# A nanobody against a putative signal transducing protein from Crocinitomicaceae

Target sequence: MIKKLIAWIQKLKKTNTPFSEMRLVFSTTELHLATLKKLHLEEEGIPVFIIDKRDSSYNAFGEIELYVHQNFILKAKYLISKENE

Starting nanobody: QVQLQESGGGLVQAGGSLRLSCTASGRTSDLDISGWFRQAPGKEREFVATVNLAGGSTDYADSVKGRFTISRDNAKNTVYLQMNSLKPEDTAVYYCAAVSLSSNPSRESEDYWGQGTQVTVSS

Co-folded model of the target and the binder:
């Protein structure tokens, strides 16, 4: 958890994006599905950041979470909704 | 809590221009992001443009870049879509959408949709 959070923060620093401007748009327990959704969103020009909370010593029910910058939330939510159909 | 009303649709010749308006009513101070989608007959709804209502950042679908401009007037609770150099393939029902973001990044946002306005571009 801590090492993955530090890597996430370092990615945000590289893009100059505070985490308070990121929004959760998808979560799953299946890494394959998270990867497919990430690739699809990135193909559409939406940078995606993954937080894998399954690897927490204190959180046995964690999921893989996909975040996008809030400016893309309309596009991202719509794209994800279409695929689930 | 929030109602969105589109206006400005109609019939226009190819090469022409239209400006769509989306006026929000109700708890409009909660809205953070707005945008436009469109749906042509027999096709799936597609993203057109979005704007951050606070900072003014925008994004566009590739098919409309350089021709369409999204803007907002926060004092009037209105978002505009200026459509220039219109083509017959722009013919669709245009839907306004808006989002109220949660203060917690991990919580779901609330989405609102208008009823749509028809744009028809004749050749």
């Amino acid at each position: 958890m801590i090492k993955k959070l530090i890597a996430w923060i370092q990615k945000l620093k590289k893009t100059n994006t505070p985490f308070s401007e990121m929004r959760l748009v998808f979560s799953t327990t299946e890494l394959h599905l998270a990867t497919l959704k990430k690739l699809h969103l990135e193909e559409e020009g939406i940078p995606v950041f993954i937080i894998d909370k399954r690897d927490s010593s204190y959180n046995a029910f964690g999921e893989i979470e996909l975040y996008v910058h809030q400016n893309f939330i309309l596009k991202a939510k719509y794209l994800i909704s279409k695929e689930n159909e | 809590q929030v109602q969105l009303q589109e206006s400005g649709g109609g019939l226009v010749q190819a090469g022409g221009s239209l400006r769509l308006s989306c006026t929000a009513s109700g708890r409009t101070s909660d809205l953070d992001i707005s945008g436009w989608f469109r749906q042509a007959p027999g096709k799936e709804r597609e993203f057109v443009a979005t704007v951050n209502l606070a900072g003014g950042s925008t994004d566009y679908a590739d098919s409309v870049k350089g021709r369409f401009t999204i803007s907002r007037d926060n004092a009037k609770n209105t978002v505009y879509l200026q459509m220039n150099s219109l083509k017959p393939e722009d013919t669709a029902v245009y839907y306004c959408a808006a989002v109220s973001l949660s203060s917690n990044p991990s919580r779901e946002s609330e989405d609102y949709w208008g009823q749509g306005t028809q744009v028809t571009v004749s050749s």

The starting binder sits mainly on the target's helical stretch from Q70 to K82, with CDR3 reaching target R23 and L24. Numbering is sequential along each chain, and substitutions are always in the binder. All structures and binding changes here are computed, not observed.

## 1. D59P+P105W+S106N

Q: Does D59P+P105W+S106N weaken or strengthen the starting binder's predicted grip?

A: It weakens it, and the mutant has no reliable pose. Originally, binder P105 lies against target F19 and shares a backbone hydrogen bond with target L24, S106 hydrogen-bonds to target Y67, and D59 grazes target F72 and K75. Tryptophan may fit poorly in proline's place. The starting design stays.

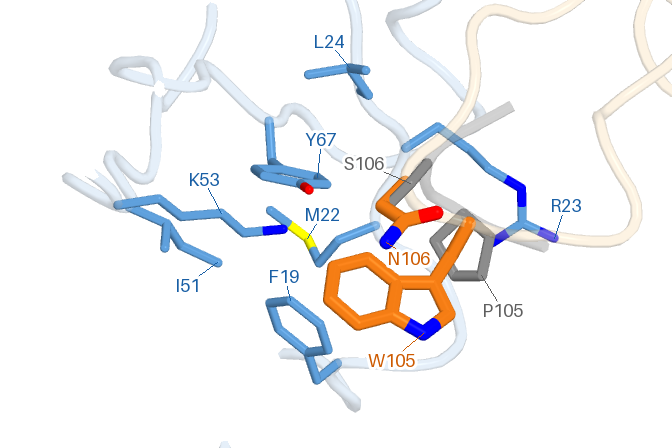
P105W and S106N near target F19, L24 and Y67, with old side chains gray, new ones orange and target residues blue. In every panel, a dashed line is a polar contact in that particular model; the text goes by what most predictions agree on, which may be fewer bonds.

## 2. G55S+S109G+E110I

Q: If G55S+S109G+E110I were made, would predicted binding suffer?

A: No, it would improve. Binder E110 has no stable contact, whereas I110 rests on target L74 and Y78, a hydrophobic patch that plausibly suits isoleucine. Binder G109 forms a backbone hydrogen bond with target K77, which serine only brushes. Position 55 makes no lasting contact either way. The pose shifts, moving binder V99 from target I73 and L74 to K77. This becomes the best design so far.

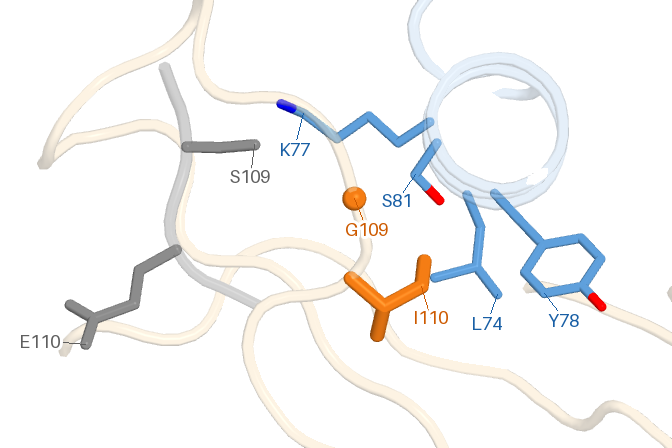
S109G and E110I near target L74, K77 and Y78, with the old binder overlaid on the new pose.

## 3. L101Q+S103P

Q: Is L101Q+S103P likely to make the binder stickier?

A: Yes, it is predicted to be much stickier. Binder Q101 gives up leucine's packing on target R23 and I73, while P103 grazes target L24, where serine has no steady contact. Binder D32 gains a salt bridge to target R23, and I33 gains target R23 and Q70, although hydrogen bonds to target N71 and K77 disappear. Removing leucine may free R23 for CDR1, and proline may stiffen CDR3. Both carry forward into the best design so far.

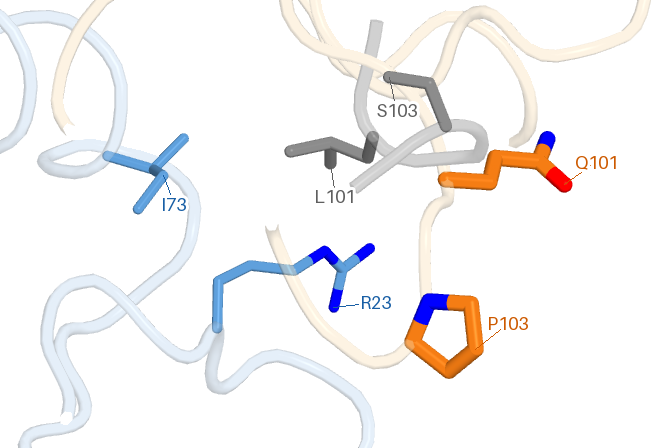
L101Q and S103P near target R23 and I73.

## 4. S34F+N52Y+T58Q

Q: Would S34F+N52Y+T58Q bind weaker than the best design so far, or stronger?

A: Much weaker, the prediction says. Binder Y52 still lies against target Q70 but loses asparagine's hydrogen bond. Positions 34 and 58 still only skim target L74 and N71, while binder I33 loses target R23 and Q70. The added bulk may displace CDR1. The mutant is dropped.

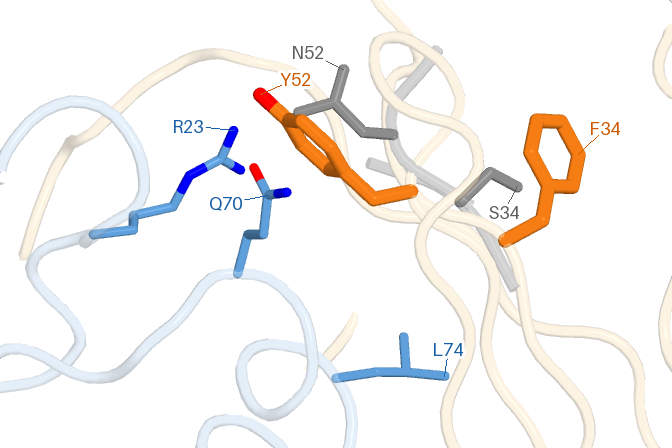
N52Y and S34F near target R23, Q70 and L74.

## 5. I33F+S34G+G35L

Q: Is predicted binding diminished in I33F+S34G+G35L?

A: Yes, greatly, and no dependable pose emerges. Binder I33 normally nestles among target R23, Q70, I73 and L74, with S34 and G35 grazing L74. Larger side chains at 33 and 35 may not fit. None is kept.

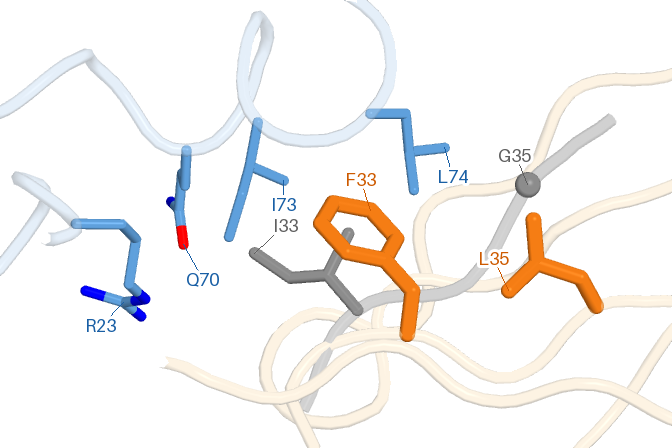
I33F and G35L near target R23, Q70, I73 and L74.

## 6. D32G+P103I

Q: Does D32G+P103I loosen or tighten the modelled grip?

A: It loosens it. Binder I103 packs against target R23, whereas proline brushes target L24. However, G32 cannot form aspartate's salt bridge to R23, and binder I33 loses target R23 and Q70. The new packing seems not to replace the charge pair, and the mutant is set aside.

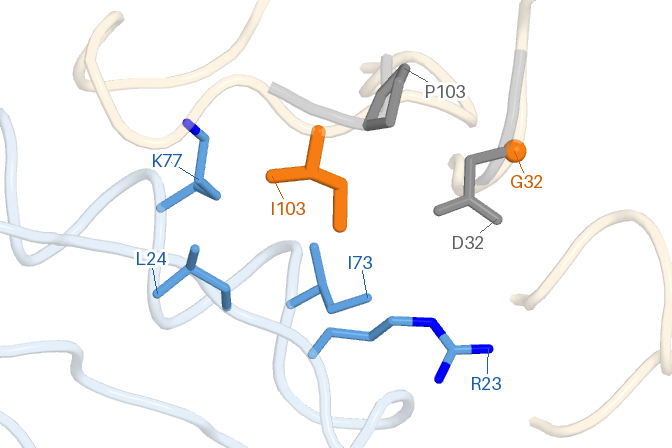
P103I and D32G near target R23 and L24, with the old binder overlaid on the new pose.

## 7. V99A+E108P+I110E

Q: With V99A+E108P+I110E, would computed binding suffer?

A: Yes, badly, and the pose is uncertain. Binder V99 normally covers target L74 and K77, and I110 covers target L74 and Y78. Binder E108 lies on target F26 and I80 and hydrogen-bonds to N84. These substitutions shrink one hydrophobic side chain, replace another with a charge and remove a hydrogen-bonding group, so any could contribute. All are discarded.

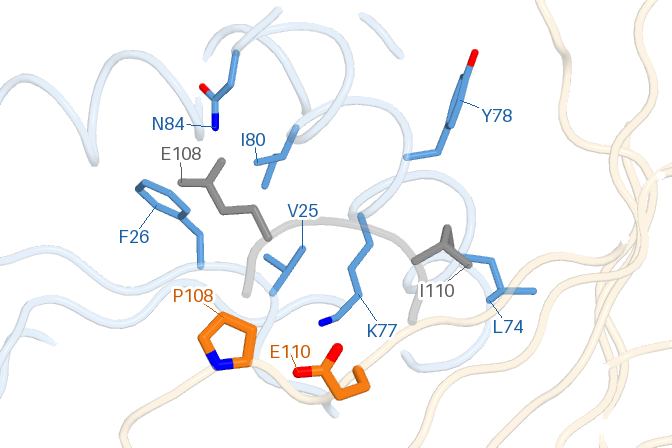
E108P and I110E near target F26, L74, Y78 and N84, overlaid on the earlier design's pose.

## 8. N52Q+T58V+I110V

Q: Is N52Q+T58V+I110V expected to be stickier?

A: No, it is expected to be far less sticky. Each keeps its predecessor's contacts: Q52 hydrogen-bonds to target Q70, V58 skims target N71, and V110 rests on target L74 and Y78. Binder I33 loses target R23 and V99 loses target L74, but the contacts hardly explain so large a drop. The best design so far stands.

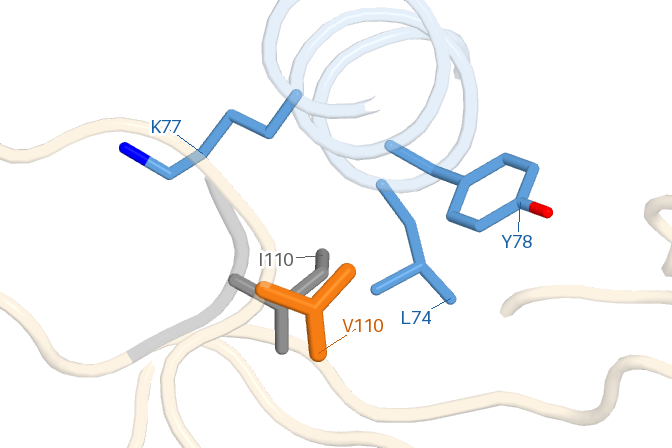
I110V near target L74, K77 and Y78.

## 9. I33T+S34P

Q: Would I33T+S34P bind weaker or stronger than the best design so far?

A: Far weaker, as modelled. Binder T33 keeps target I73 but loses isoleucine's hold on R23, Q70 and L74. P34, like serine, only grazes target L74. Smaller, more polar threonine probably fills the site poorly, though proline may also distort the loop. Neither is retained.

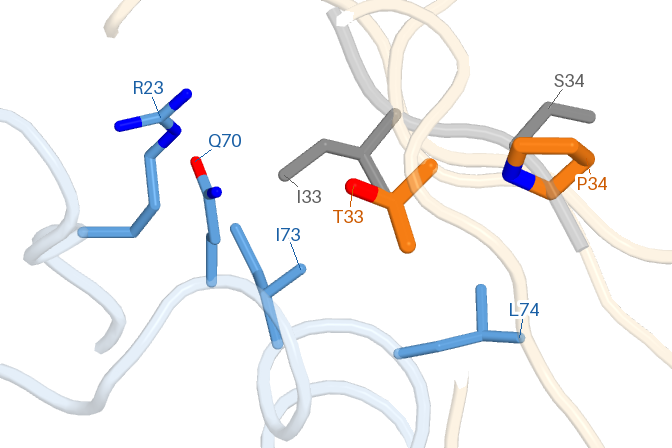
I33T and S34P near target R23, Q70, I73 and L74.

## 10. D32W+N52Y

Q: Does D32W+N52Y diminish predicted binding?

A: Yes, sharply, with no trustworthy pose. Bulky aromatics replace binder D32, which pairs with target R23, and N52, which hydrogen-bonds to target Q70. Both sites may prefer compact polar partners. The mutant is dropped.

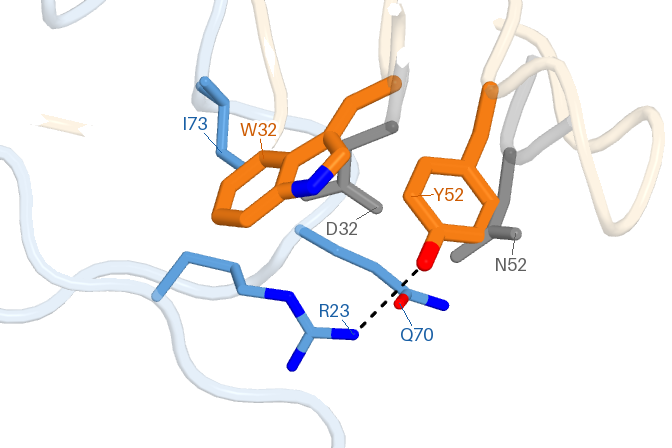
N52Y and D32W near target R23, Q70 and I73.

## 11. S34D+T58H+I110G

Q: Does S34D+T58H+I110G weaken or strengthen the computed grip?

A: It weakens it greatly, and the binder's placement is uncertain. Binder S34 and T58 only skim target L74 and N71, but glycine removes the whole I110 side chain from target L74 and Y78. That is a plausible cause, though not an isolated one. Nothing carries forward.

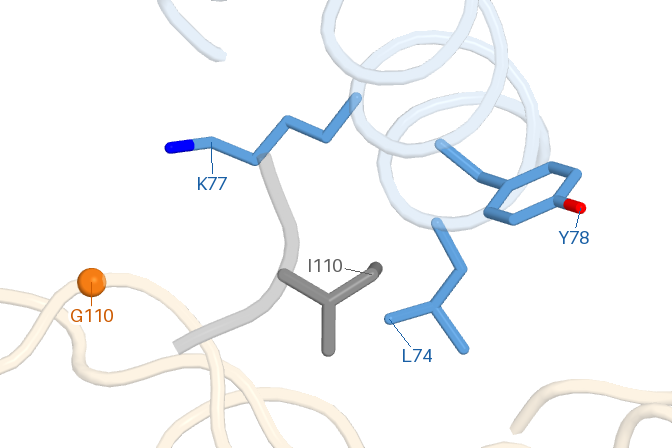
I110G near target L74, K77 and Y78, overlaid on the earlier design's pose.

## 12. S57Q+D59T+G109E

Q: If S57Q+D59T+G109E were made, would modelled binding suffer?

A: Yes, severely, and no reliable pose results. Before substitution, binder D59 rests on target N71, S57 brushes target Q70 and N71, and G109 brushes target K77 and S81. These modest contacts leave the loss largely unexplained. The best design so far stays.

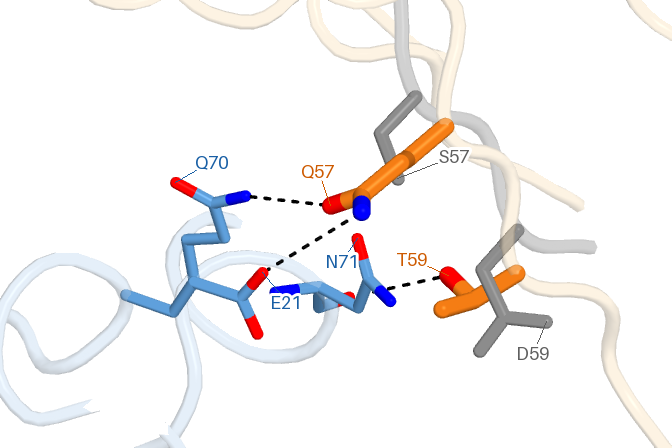
S57Q and D59T near target E21, Q70 and N71.

## 13. G35L+R107K

Q: Is G35L+R107K predicted to make the binder stickier?

A: No, much less sticky by prediction, with the pose in doubt. Binder G35 and R107 only graze target L74 and K77, respectively. Lysine preserves the charge, and G35L also appears in mutant 5, so crowding at 35 is a reasonable suspicion. Both are discarded.

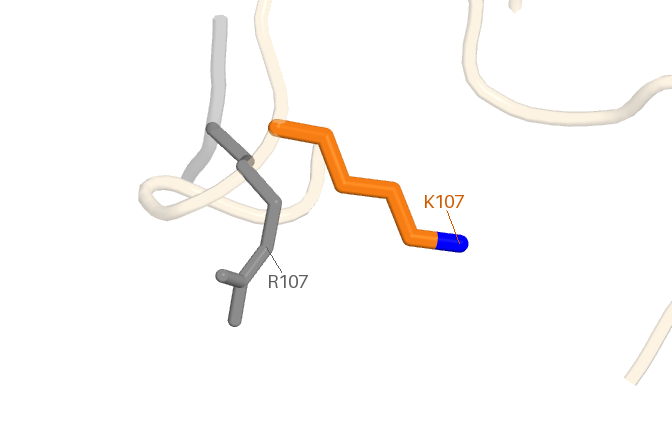
R107K overlaid on the earlier design's pose, with no target residue close enough to draw.

## 14. S55D+S57T+I110V

Q: Would S55D+S57T+I110V bind weaker or stronger than the best design so far?

A: Much weaker, computationally. Binder D55 loses serine's light touch on target Q70, T57 settles more closely on target N71, and V110 still covers target L74 and Y78. Despite new hydrogen bonds elsewhere, binder I33 loses target R23 and Q70. I110V recurs from mutant 8, hinting that valine is too short. The mutant is set aside.

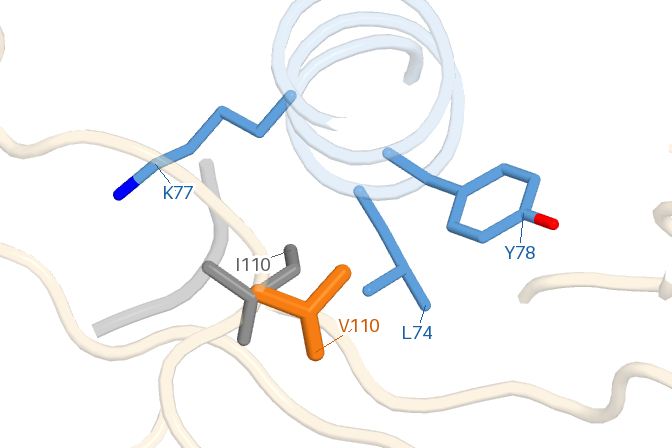
I110V near target L74, K77 and Y78.

## 15. V99D+P103I

Q: Is expected binding diminished in V99D+P103I?

A: Yes, greatly. Binder D99 gains a salt bridge to target K77 and trades valine's contact with target L74 for I73. I103 loses proline's light touch on target L24. Binder D32 and I33 both release target R23, and the cost of putting a charge beside hydrophobic residues may add to that loss. Neither substitution is kept.

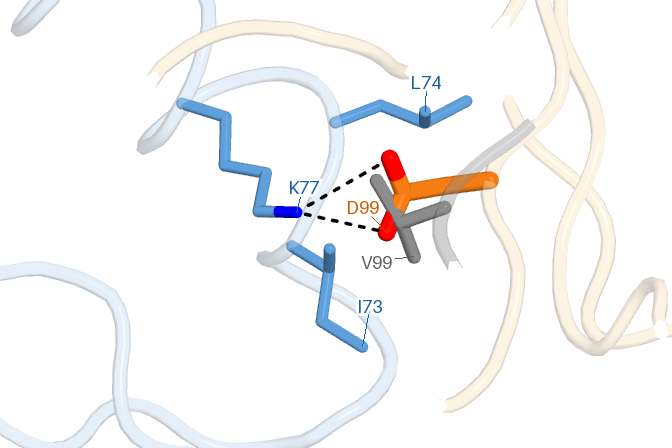
V99D near target I73, L74 and K77.

## 16. D32Q+S34I

Q: Does D32Q+S34I loosen or tighten the predicted grip?

A: It loosens it considerably. Neutral binder Q32 only brushes target R23 and I73, without aspartate's salt bridge. I34 skims target L74 as serine does, and binder I33 loses target R23 and Q70. Polarity alone may not substitute for charge at 32. The mutant is dropped.

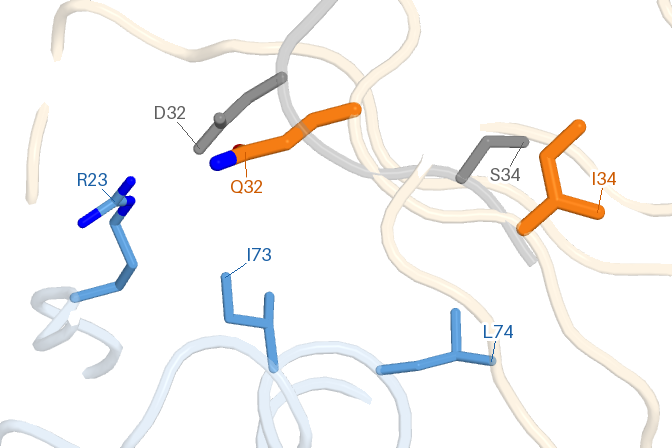
D32Q and S34I near target R23, I73 and L74.

## 17. D32G+I33M

Q: With D32G+I33M, would computed binding suffer?

A: Yes, heavily. Binder G32 loses the salt bridge to target R23. M33 keeps target I73 and gains N71 but leaves R23, Q70 and L74, while binder N52 moves its hydrogen bond from target Q70 to N71. Flexible methionine may lack the shape this site needs. Neither carries forward.

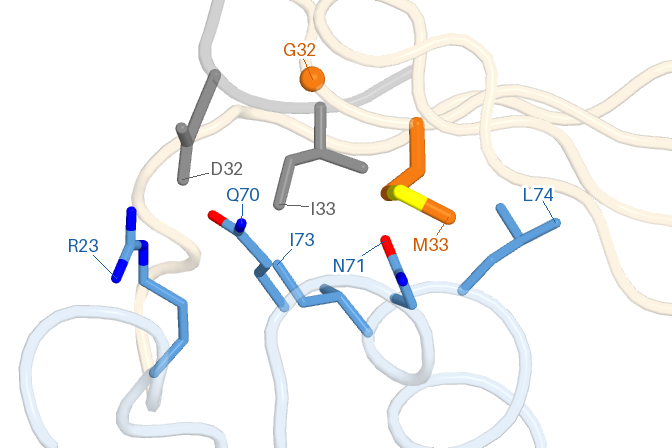
I33M and D32G near target R23, N71 and I73.

## 18. R107H+I110T

Q: Is R107H+I110T expected to be stickier?

A: No, it is expected to be far less sticky, and its pose is unreliable. Binder R107 only grazes target K77, whereas I110 covers target L74 and Y78. Threonine's smaller size and hydroxyl probably suit that patch poorly, though histidine may contribute. Both are discarded.

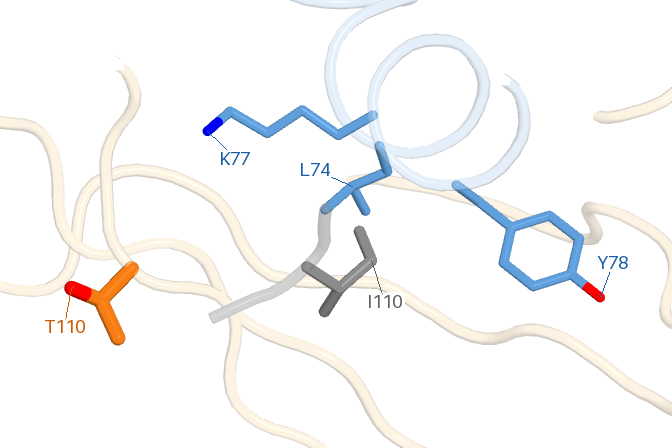
I110T near target L74, K77 and Y78, overlaid on the earlier design's pose.

## What this target wants from a binder

The best design overall is mutant 3, carrying G55S+L101Q+S103P+S109G+E110I. It has a confidently modelled interface and is predicted to bind much more strongly than the starting nanobody.

Final sequence: QVQLQESGGGLVQAGGSLRLSCTASGRTSDLDISGWFRQAPGKEREFVATVNLASGSTDYADSVKGRFTISRDNAKNTVYLQMNSLKPEDTAVYYCAAVSQSPNPSREGIDYWGQGTQVTVSS

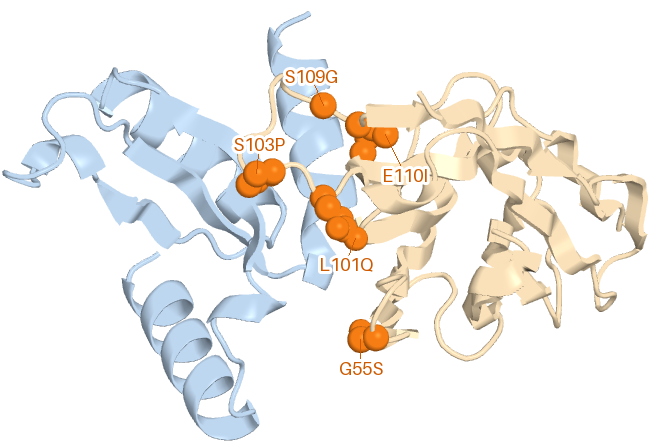
The final complex, with the target pale blue, the binder pale orange and side chains that differ from the start as orange spheres.

The predictions favor hydrophobic cover for target I73, L74 and Y78, supplied by binder I33, V99 and I110 alongside framework F37 and W113. Around this core, they favor an acid at binder 32 facing target R23 and a compact amide at 52 facing target Q70. Binder E44 pairs with target K82, and E108 hydrogen-bonds to target N84. Binder Q101 and P103 seem to help indirectly, by letting CDR1 reach R23.

The predictions disfavor removing the charge at 32, replacing isoleucine at 33 or 110, shrinking or charging 99, and adding bulk at 35 or 52. Every mutant combines substitutions, so these preferences for individual positions remain inferences.